Antibody interface changes against an HTH luxR-type domain-containing protein

Target, an HTH luxR-type domain-containing protein from Alphaproteobacteria: MYRFDNEAVQLTARELDVLRFVAMGRSAKETAIELNIAPCTVERHVENVRLKTRTRNRAHMIAHVIREGLLQLQQ

Starting antibody Fv, with heavy (HC) and light (LC) chains each numbered sequentially: VH: QVQLVQSGAEVKKPGSSVKVSCKASGGFKNINVIHWVRQAPGQGLEWIGRILLTLGYTNYNQKFKGRATITADKSTSTAYMELSSLRSEDTAVYYCARIKMRDDLPEDYWGQGTLVTVSS VL: QIQLTQSPSSLSASVGDRVTITCSASSSLDEVYWYQQKPGKAPKAWIYYTDTLASGVPSRFSGSGSGTDYTLTISSLQPEDFATYYCQQVDYLPFTFGGGTKVEIK

This is the structural model for those sequences.
């Protein structure tokens, strides 16, 4: 029997930074201001995470990354 | 022009703690993240951790987890790094820095460094 | 954690020499950063995103690479270029630096 147990999703530092704000309910514009980057850059990182996690939409993506331990909100 | 200005040199005994400050002379407006990096005499650069200024969220190099605490005070535009349970191998110059990542708007800024000497 | 291995750790060169410094990553990266450091001074950002020179950096410097292998090249070494050069990755936490390459006068 054969399986791939280690198909790890690895998020970049920037993707994690964006997700922390988005998961707290911040808009792309608010996140861009907080991180001092362009709003389209924020949207690009969100889409990259969605594609990496193979999730359907932003709500599904956020739930998935928290459930899987890819994003920790308590600091 | 933004500058990161650090507190002065310190001499500490083993087992004590040190808290280094890093003030942004132009304020935090154009700085999103402060990093802490150290360099032992004659050695290379070592990343300690960082703080995302608006949320206060921190990330640490696991080597320092449990001993390093990074904080910031927005009202004074000052970041801090505290290292506890000091040992002789913690003797180093400690830098605060804003490190520019791709697509970042703010530029790279480095503090002048703070020498921390741990000796008995 | 991504290890960055710089080679060589030090080199001796003459003014006018072509110098190449390598940075090898334990895992594939999108880019690396290069810093120049002179004794007693803080590091200075030198090359961003593999190949983009920081403001004020002379055009004799260049950067290249992708994946796990990156280089910094000085086409004709000048007296002010004698320093230690570090690569860094900021793609994945924890951020890491290479061990440095000291460029010395021959």
């Amino acid at each position: 029997m054969y399986r791939f147990d280690n198909e790890a999703v690895q998020l970049t530092a920037r993707e994690l930074d964006v997700l922390r704000f988005v998961a707290m309910g911040r808009s792309a514009k608010e996140t861009a201001i907080e991180l001092n980057i362009a709003p389209c850059t924020v949207e690009r990182h969100v889409e990259n995470v969605r594609l990496k996690t193979r999730t359907r939409n932003r709500a599904h993506m956020i739930a998935h990354v928290i459930r899987e331990g890819l994003l920790q909100l308590q600091q | 022009q933004v500058q990161l200005v650090q507190s002065g040199a310190e001499v500490k005994k083993p087992g004590s703690s040190v808290k280094v400050s890093c003030k942004a002379s132009g304020g935090f407006k154009n700085i999103n993240v402060i990093h802490w990096v150290r360099q032992a005499p004659g050695q290379g650069l070592e990343w300690i951790g960082r703080i995302l200024l608006t949320l206060g969220y921190t990330n640490y190099n696991q080597k320092f987890k449990g001993r390093a605490t990074i904080t910031a005070d927005k009202s004074t535009s000052t970041a801090y790094m505290e290292l506890s349970s000091l040992r002789s191998e913690d003797t180093a110059v400690y830098y605060c820095a804003r490190i520019k990542m791709r697509d970042d708007l703010p530029e790279d800024y480095w503090g002048q460094g703070t020498l921390v000497t741990v000796s008995s | 954690q991504i290890q960055l291995t710089q080679s060589p750790s030090s080199l001796s060169a003459s003014v006018g020499d072509r110098v190449t410094i390598t940075c090898s990553a334990s895992s594939s990266l999108d880019e690396v950063y290069w810093y120049q450091q002179k004794p007693g001074k803080a590091p200075k950002a030198w090359i961003y995103y593999t190949d983009t020179l920081a403001s004020g950096v002379p055009s004799r410097f260049s950067g290249s690479g992708s994946g796990t292998d990156y280089t910094l090249t000085i086409s004709s070494l000048q007296p002010e270029d004698f320093a230690t050069y570090y690569c860094q990755q900021v793609d994945y936490l924890p951020f890491t630096f290479g061990g440095g390459t000291k460029v010395e006068i021959k």

Every structure and effect described here is a computed prediction, with nothing measured in a lab.

What does HC T54V+L55V+D103T do to the starting design, the initial reference?

Result: Predicted binding is much weaker. In the reference, HC Thr54 rests on target Glu34, HC Leu55 on target Phe21, and HC Asp103 touches target Thr41 while forming a salt bridge with Arg44. The mutant cannot be placed reliably on the target, so its contacts offer no explanation.

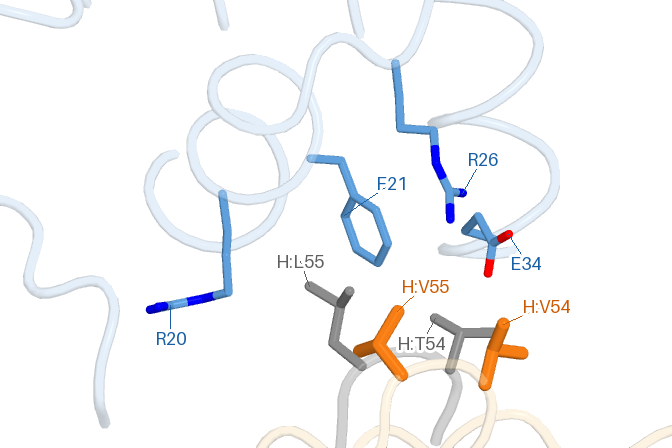
HC L55V and T54V near target Phe21 and Glu34, with old side chains in gray, new ones in orange and target residues in blue. The close-ups each come from a single predicted structure, whose polar contacts are dashed; the text goes by what most predictions agree on, which may be fewer bonds.

How does HC L52Y+Y57D+R102S fare?

Result: It is predicted to weaken binding greatly. HC Leu52 and Arg102 only graze the target, whereas HC Tyr57 hydrogen-bonds to target Arg20 and lies against Arg20 and Gln75. Losing that ring may matter, but the mutant's position is too uncertain to tell.

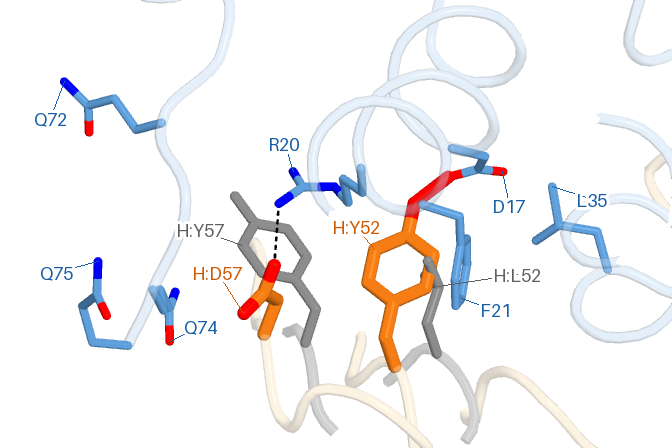
HC L52Y and Y57D with target Asp17, Arg20, Phe21 and Gln75.

What about HC N30T alone?

Result: Predicted binding is essentially unchanged, and the reference stays. Asparagine and threonine both just brush target Asn36 from this CDR-H1 position.

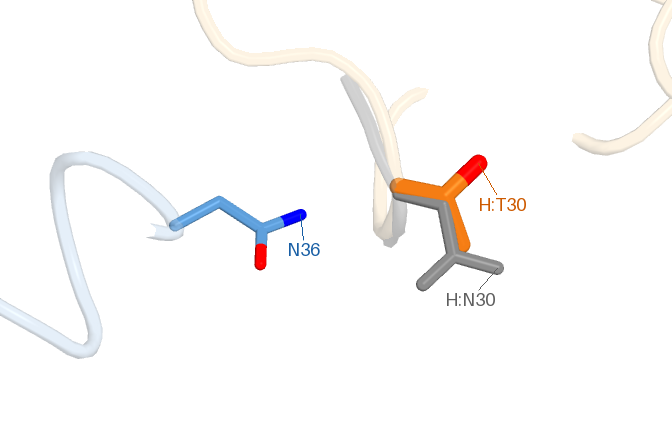
HC N30T beside target Asn36.

What follows from LC D91Q in CDR-L3?

Result: Predicted binding is stronger, and this mutant becomes the reference. The backbone hydrogen bond to target Ala13 persists, and glutamine adds contact with target Thr12. A longer, neutral side chain seems to suit this spot better than a short acid.

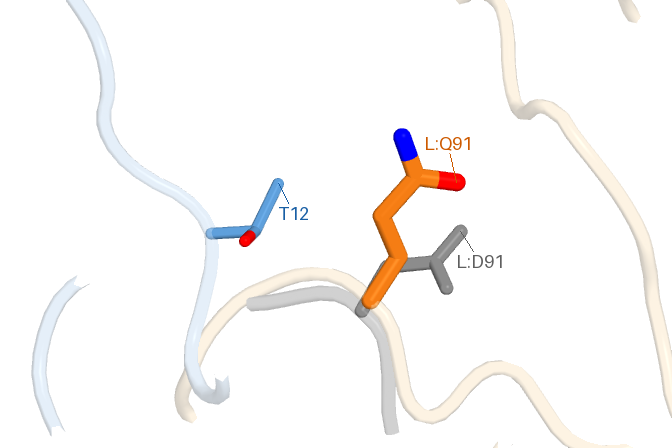
LC D91Q beside target Thr12.

How does HC N32F+Y57L with LC V90Y compare?

Result: The combination is predicted to weaken binding sharply. HC Asn32 touches target Leu35 and hydrogen-bonds to its backbone, but phenylalanine lies against target Glu34 and Asn36 instead. HC Leu57 still meets target Arg20, without tyrosine's ring or hydrogen bond, and LC position 90 stays marginal. Either HC change could be responsible.

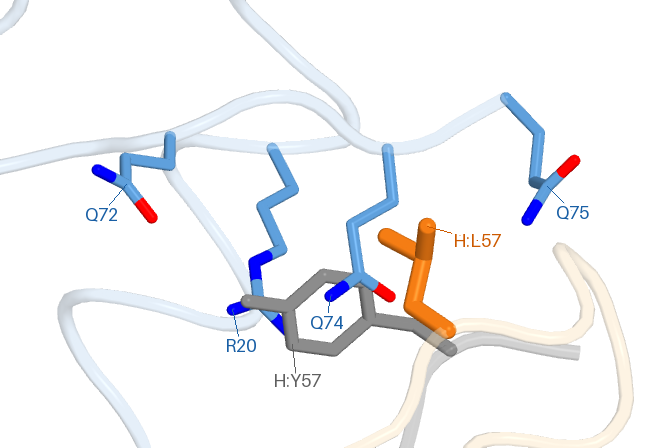
HC Y57L with target Arg20, Gln72, Gln74 and Gln75.

What is the effect of HC N32P+P106H?

Result: Predicted binding is much stronger, and both changes enter the reference. HC Pro32 gives up asparagine's hydrogen bond but stays against target Leu35, a reasonable partner for a nonpolar ring. HC His106 hydrogen-bonds to target Asn36, which proline only touched. Elsewhere, HC Thr54 gains a hydrogen bond to target Glu34. This mutant alone cannot divide the credit.

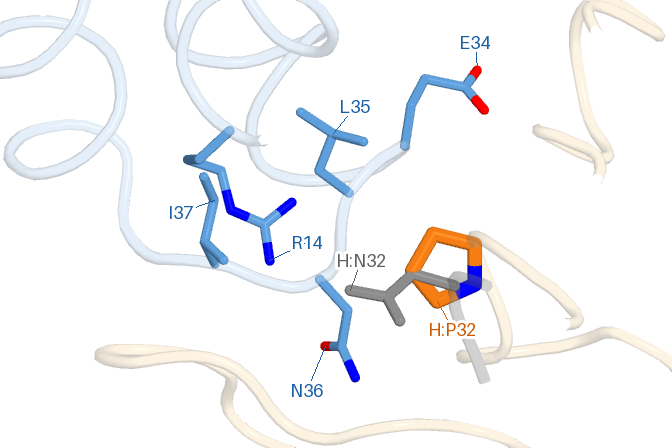
HC N32P with target Glu34, Leu35 and Asn36.

What happens with HC L55V+D103Q?

Result: Predicted binding is far weaker. HC position 55 moves from target Arg20 and Phe21 to Phe21 and Met24. HC Gln103 keeps contact with target Thr41 but loses the salt bridge to Arg44. HC Tyr57 and Thr58 also let go of target Gln75, so the cost may be spread over both loops.

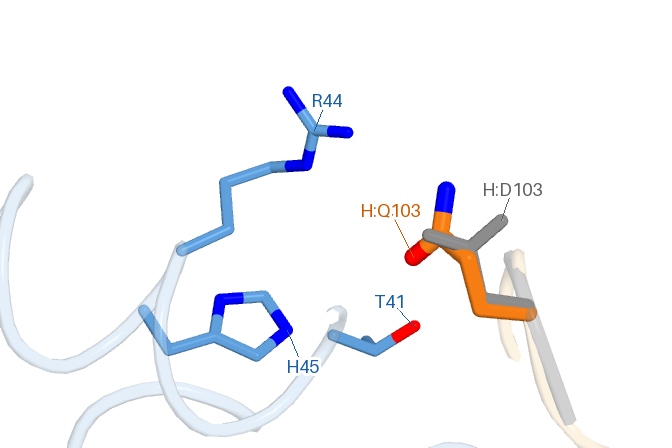
HC D103Q with target Thr41, Arg44 and His45.

Where does HC T54R+Y57L with LC Q91Y lead?

Result: These changes are predicted to weaken binding. HC Arg54 turns a hydrogen bond with target Glu34 into a salt bridge, and LC Tyr91 keeps glutamine's contacts. HC Leu57, however, loses tyrosine's hydrogen bonds to target Arg20 and Gln72, and HC Thr58 switches from target Gln75 to Arg20. The new charge pair apparently does not make up for this rearrangement.

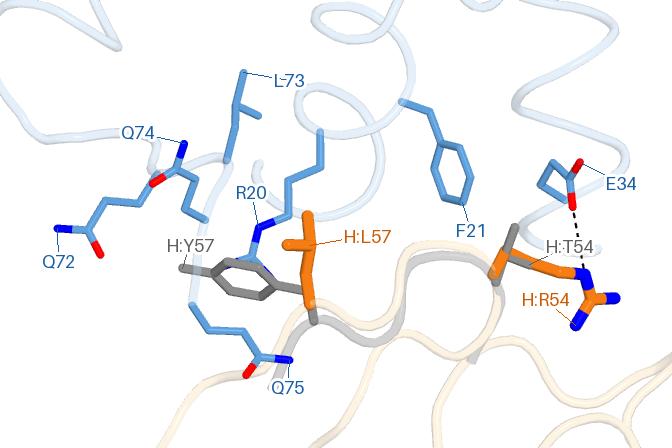
HC Y57L and T54R with target Arg20, Phe21, Glu34 and Gln75.

How does HC Y57F+L105Y with LC V90L perform?

Result: It is predicted to strengthen binding and becomes the reference. HC Phe57 lacks tyrosine's hydrogen bonds, yet its ring sits against target Arg20, Gln72 and Gln75. HC Tyr105 keeps leucine's backbone hydrogen bond to target Asn36 and its contact with Asn36 and Ile37, and extends to Ala38. LC Leu90, like valine, scarcely reaches target Ala13. The wider reach of HC Tyr105 is a plausible cause, though it is not isolated.

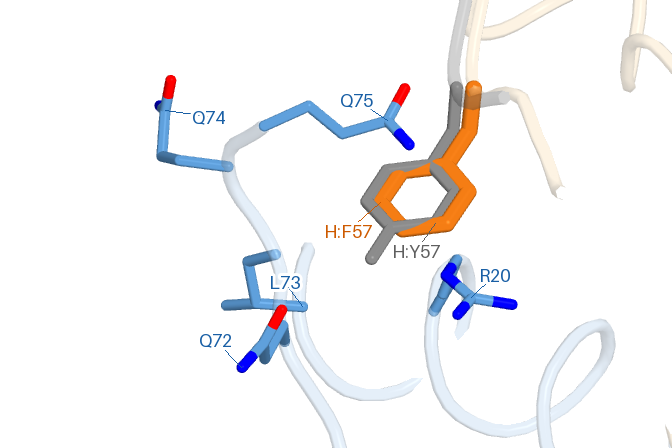
HC Y57F with target Arg20, Gln72 and Gln75.

What comes of HC F57Y+D103N with LC Y92F?

Result: Predicted binding holds about level, so the reference is retained. HC Tyr57 regains its hydrogen bonds to target Arg20 and Gln72, while HC Asn103 stays on target Thr41 without the Arg44 salt bridge. LC Phe92 covers target Gln10, Leu11 and Thr12 as tyrosine does. The effects may each be small, or they may cancel.

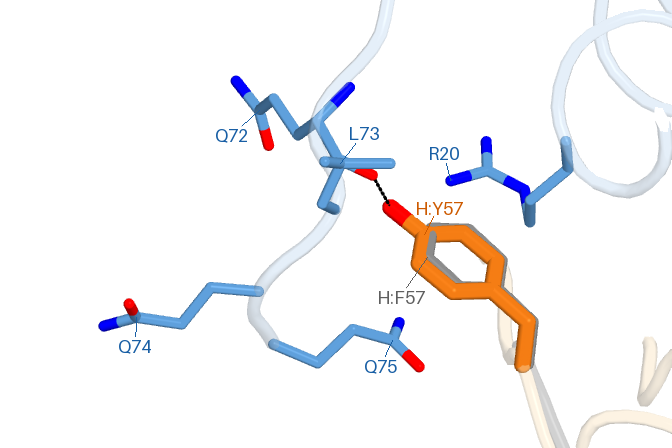
HC F57Y with target Arg20, Gln72 and Gln75.

What does HC T54A+T58A+Y105P do?

Result: Predicted binding is weaker. The alanines remove side-chain hydrogen bonds to target Glu34 and Gln75, respectively. HC Pro105, which has no backbone NH, loses the backbone bond to target Asn36 and the contact with Ile37 and Ala38. The neighboring salt bridge from HC Asp104 to target Arg14 also goes, suggesting a wider disturbance of CDR-H3.

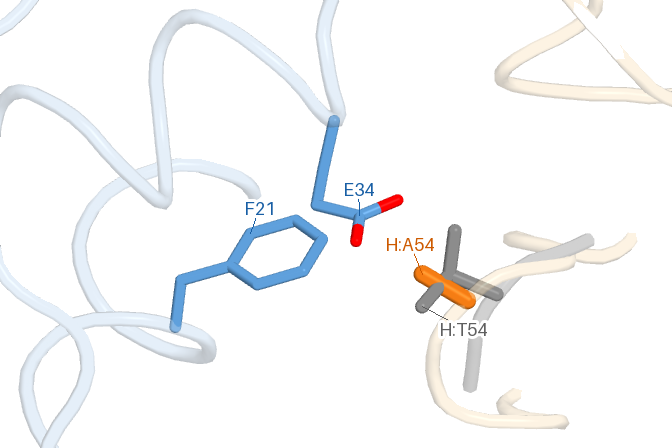
HC T54A with target Phe21 and Glu34.

And HC D103T with LC Y92F?

Result: This pair is predicted to weaken binding. LC Phe92 again preserves its contacts, and HC Thr103 touches target Thr41 but cannot form a salt bridge with Arg44. The lost charge may contribute, although the mutant carrying HC Asn103 holds level without it, so side-chain shape or that mutant's HC Tyr57 may matter too.

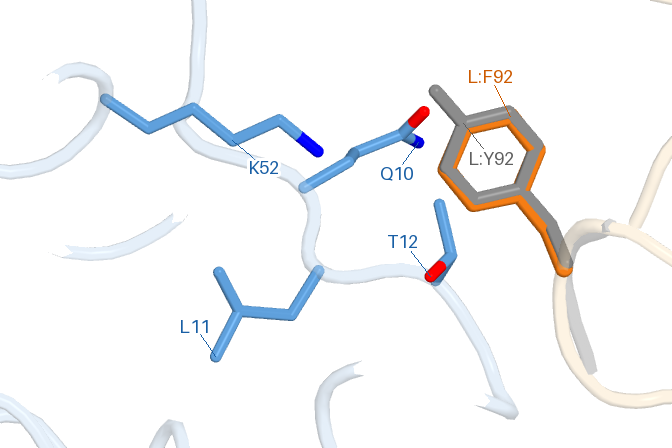
LC Y92F with target Gln10, Leu11, Thr12 and Lys52.

How does HC F57Q fare on its own?

Result: Predicted binding is weaker. Glutamine gains a hydrogen bond to target Arg20 but trades contact with Gln72 and Gln75 for Gln74, and HC Thr58 loses its hydrogen bonds to target Gln75. The ring probably helps hold the target's C-terminal tail against CDR-H2.

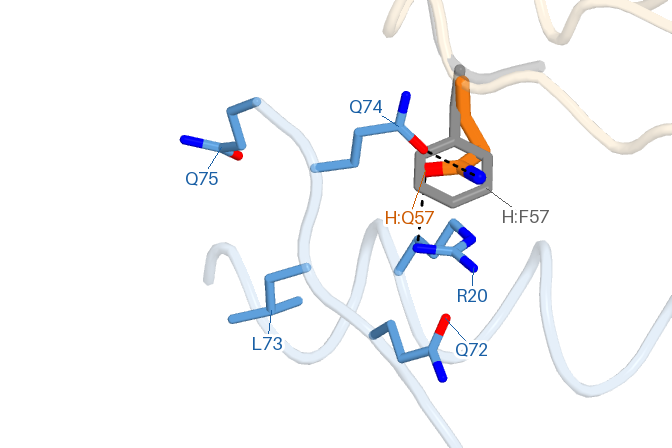
HC F57Q with target Arg20, Gln74 and Gln75.

What is the outcome of HC M101E+Y105P?

Result: The mutant has weaker predicted binding. HC Glu101 forms a salt bridge with target Arg14, where methionine simply lay against it, but HC Asp104 loses its own bridge to that arginine. HC Pro105 again gives up the hold on target Asn36 through Ala38. The recurring losses point to proline, without clearing glutamate.

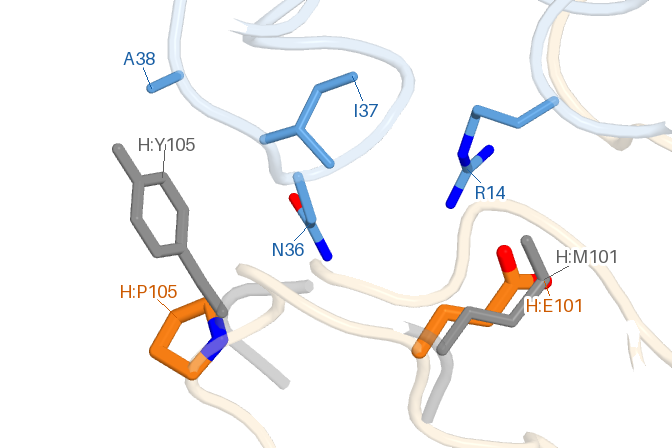
HC Y105P and M101E with target Arg14, Asn36, Ile37 and Ala38.

What does the single change HC F57R bring?

Result: It is predicted to weaken binding. Arginine makes hydrogen bonds to the backbone of target Leu73 and Gln74, but drops the ring's contacts with Gln72 and Gln75. It also places a positive charge beside target Arg20, where repulsion is likely.

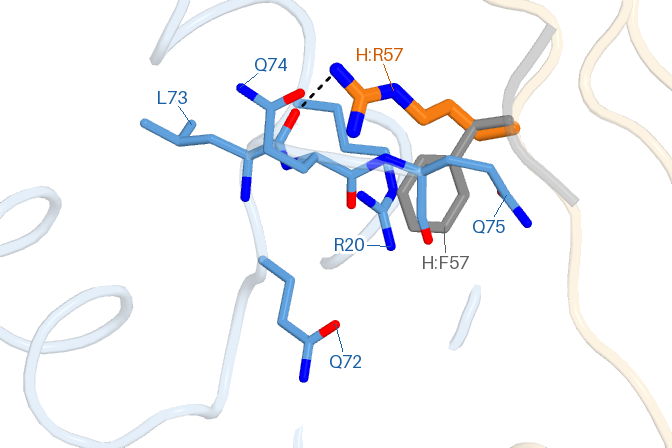
HC F57R with target Arg20, Leu73 and Gln74.

How about HC Y105S with LC Q91T?

Result: Here predicted binding is weaker. LC Thr91 keeps glutamine's contacts with target Thr12 and Ala13. HC Ser105 hardly reaches target Asn36, and the bridge from HC Asp104 to target Arg14 disappears. Serine has a backbone NH yet still loses the backbone bond, which suggests that a bulky side chain is needed to seat this loop.

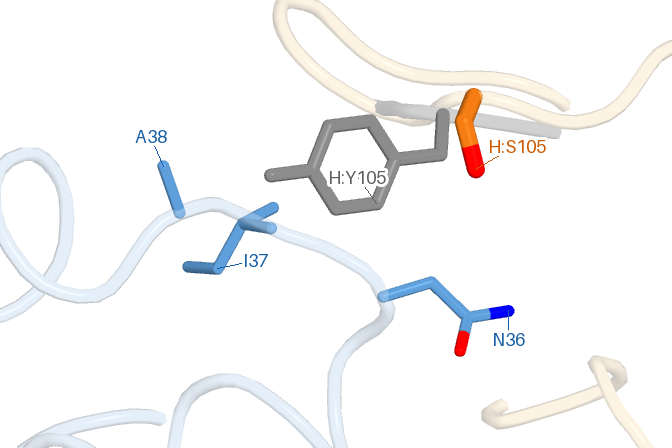
HC Y105S with target Asn36, Ile37 and Ala38.

What happens when HC P32N restores the starting residue?

Result: The reversal is predicted to weaken binding. Asparagine recovers its hydrogen bond to the backbone of target Leu35, while HC Tyr105 exchanges its packing against target Ala38 for a hydrogen bond. This single change isolates a benefit from HC Pro32, perhaps because proline stiffens CDR-H1 in a suitable shape.

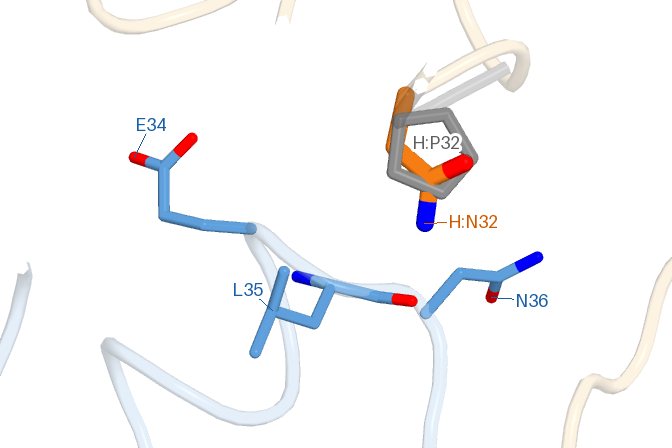
HC P32N with target Glu34, Leu35 and Asn36.

How does HC N30G+T54A+T58A compare?

Result: Predicted binding is about the same, and the reference stands. HC position 30 remains peripheral. HC Ala54 still touches target Phe21 and Glu34, and HC Ala58 keeps its backbone bond to target Gln75, so the threonines' side-chain hydrogen bonds look dispensable. That makes HC Y105P the likely cause of the earlier loss with these same alanines.

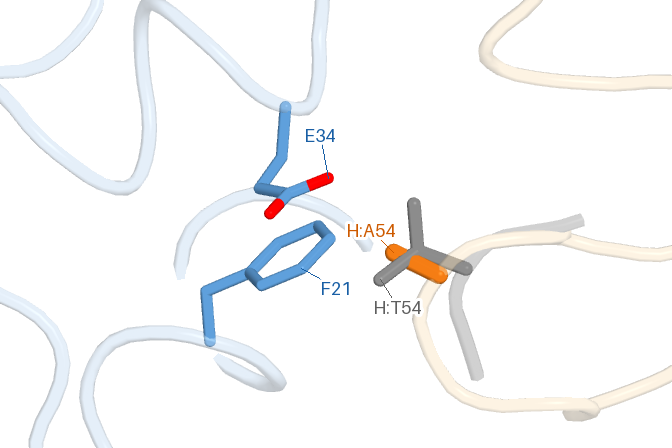
HC T54A beside target Phe21 and Glu34.

The best design overall carries HC N32P+Y57F+L105Y+P106H and LC V90L+D91Q. Its interface is modelled with confidence, and its predicted binding is much stronger than that of the starting design.

Final sequence: VH: QVQLVQSGAEVKKPGSSVKVSCKASGGFKNIPVIHWVRQAPGQGLEWIGRILLTLGFTNYNQKFKGRATITADKSTSTAYMELSSLRSEDTAVYYCARIKMRDDYHEDYWGQGTLVTVSS VL: QIQLTQSPSSLSASVGDRVTITCSASSSLDEVYWYQQKPGKAPKAWIYYTDTLASGVPSRFSGSGSGTDYTLTISSLQPEDFATYYCQQLQYLPFTFGGGTKVEIK

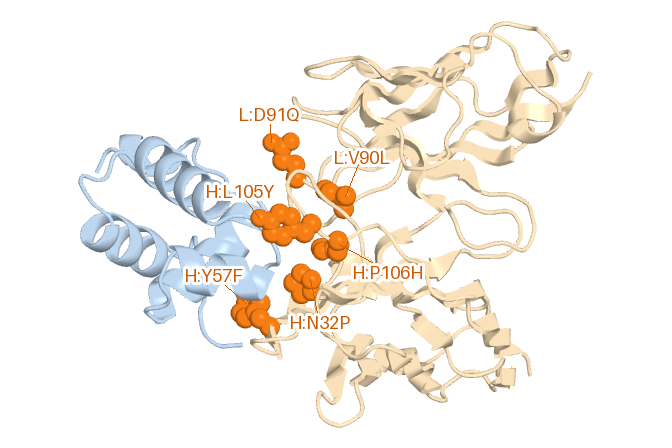
The whole final complex, with the target in pale blue, the binder in pale orange and side chains that differ from the start as orange spheres.

Against this target, the predictions favor an aromatic ring at HC 57, lying against target Arg20 and the C-terminal tail, and a large side chain such as tyrosine at HC 105, spanning target Asn36 to Ala38. They also favor proline at HC 32 against target Leu35, and glutamine over aspartate at LC 91 beside target Thr12. HC His106 and LC Leu90 are carried along, but their separate worth is unknown.

Around these positions, the modelled interface pairs HC Arg50 with target Asp17, HC Asp104 with target Arg14, and HC Asp103 with target Arg44, although asparagine is tolerated at HC 103 in one combination. Nonpolar HC Leu52 and Leu55 cover target Phe21, LC Leu93 and Phe95 cover target Ala13, and an aromatic residue at LC 92 lies along target Gln10 to Thr12. HC 30, 54 and 58 accept small residues.

The predictions disfavor glutamine or arginine at HC 57. On evidence from combined changes only, they also disfavor leucine or aspartate there, proline or serine at HC 105, valine at HC 55, and threonine or glutamine at HC 103. At HC 32 and 57, they prefer a well-seated ring to a flexible polar side chain, even one that adds a hydrogen bond.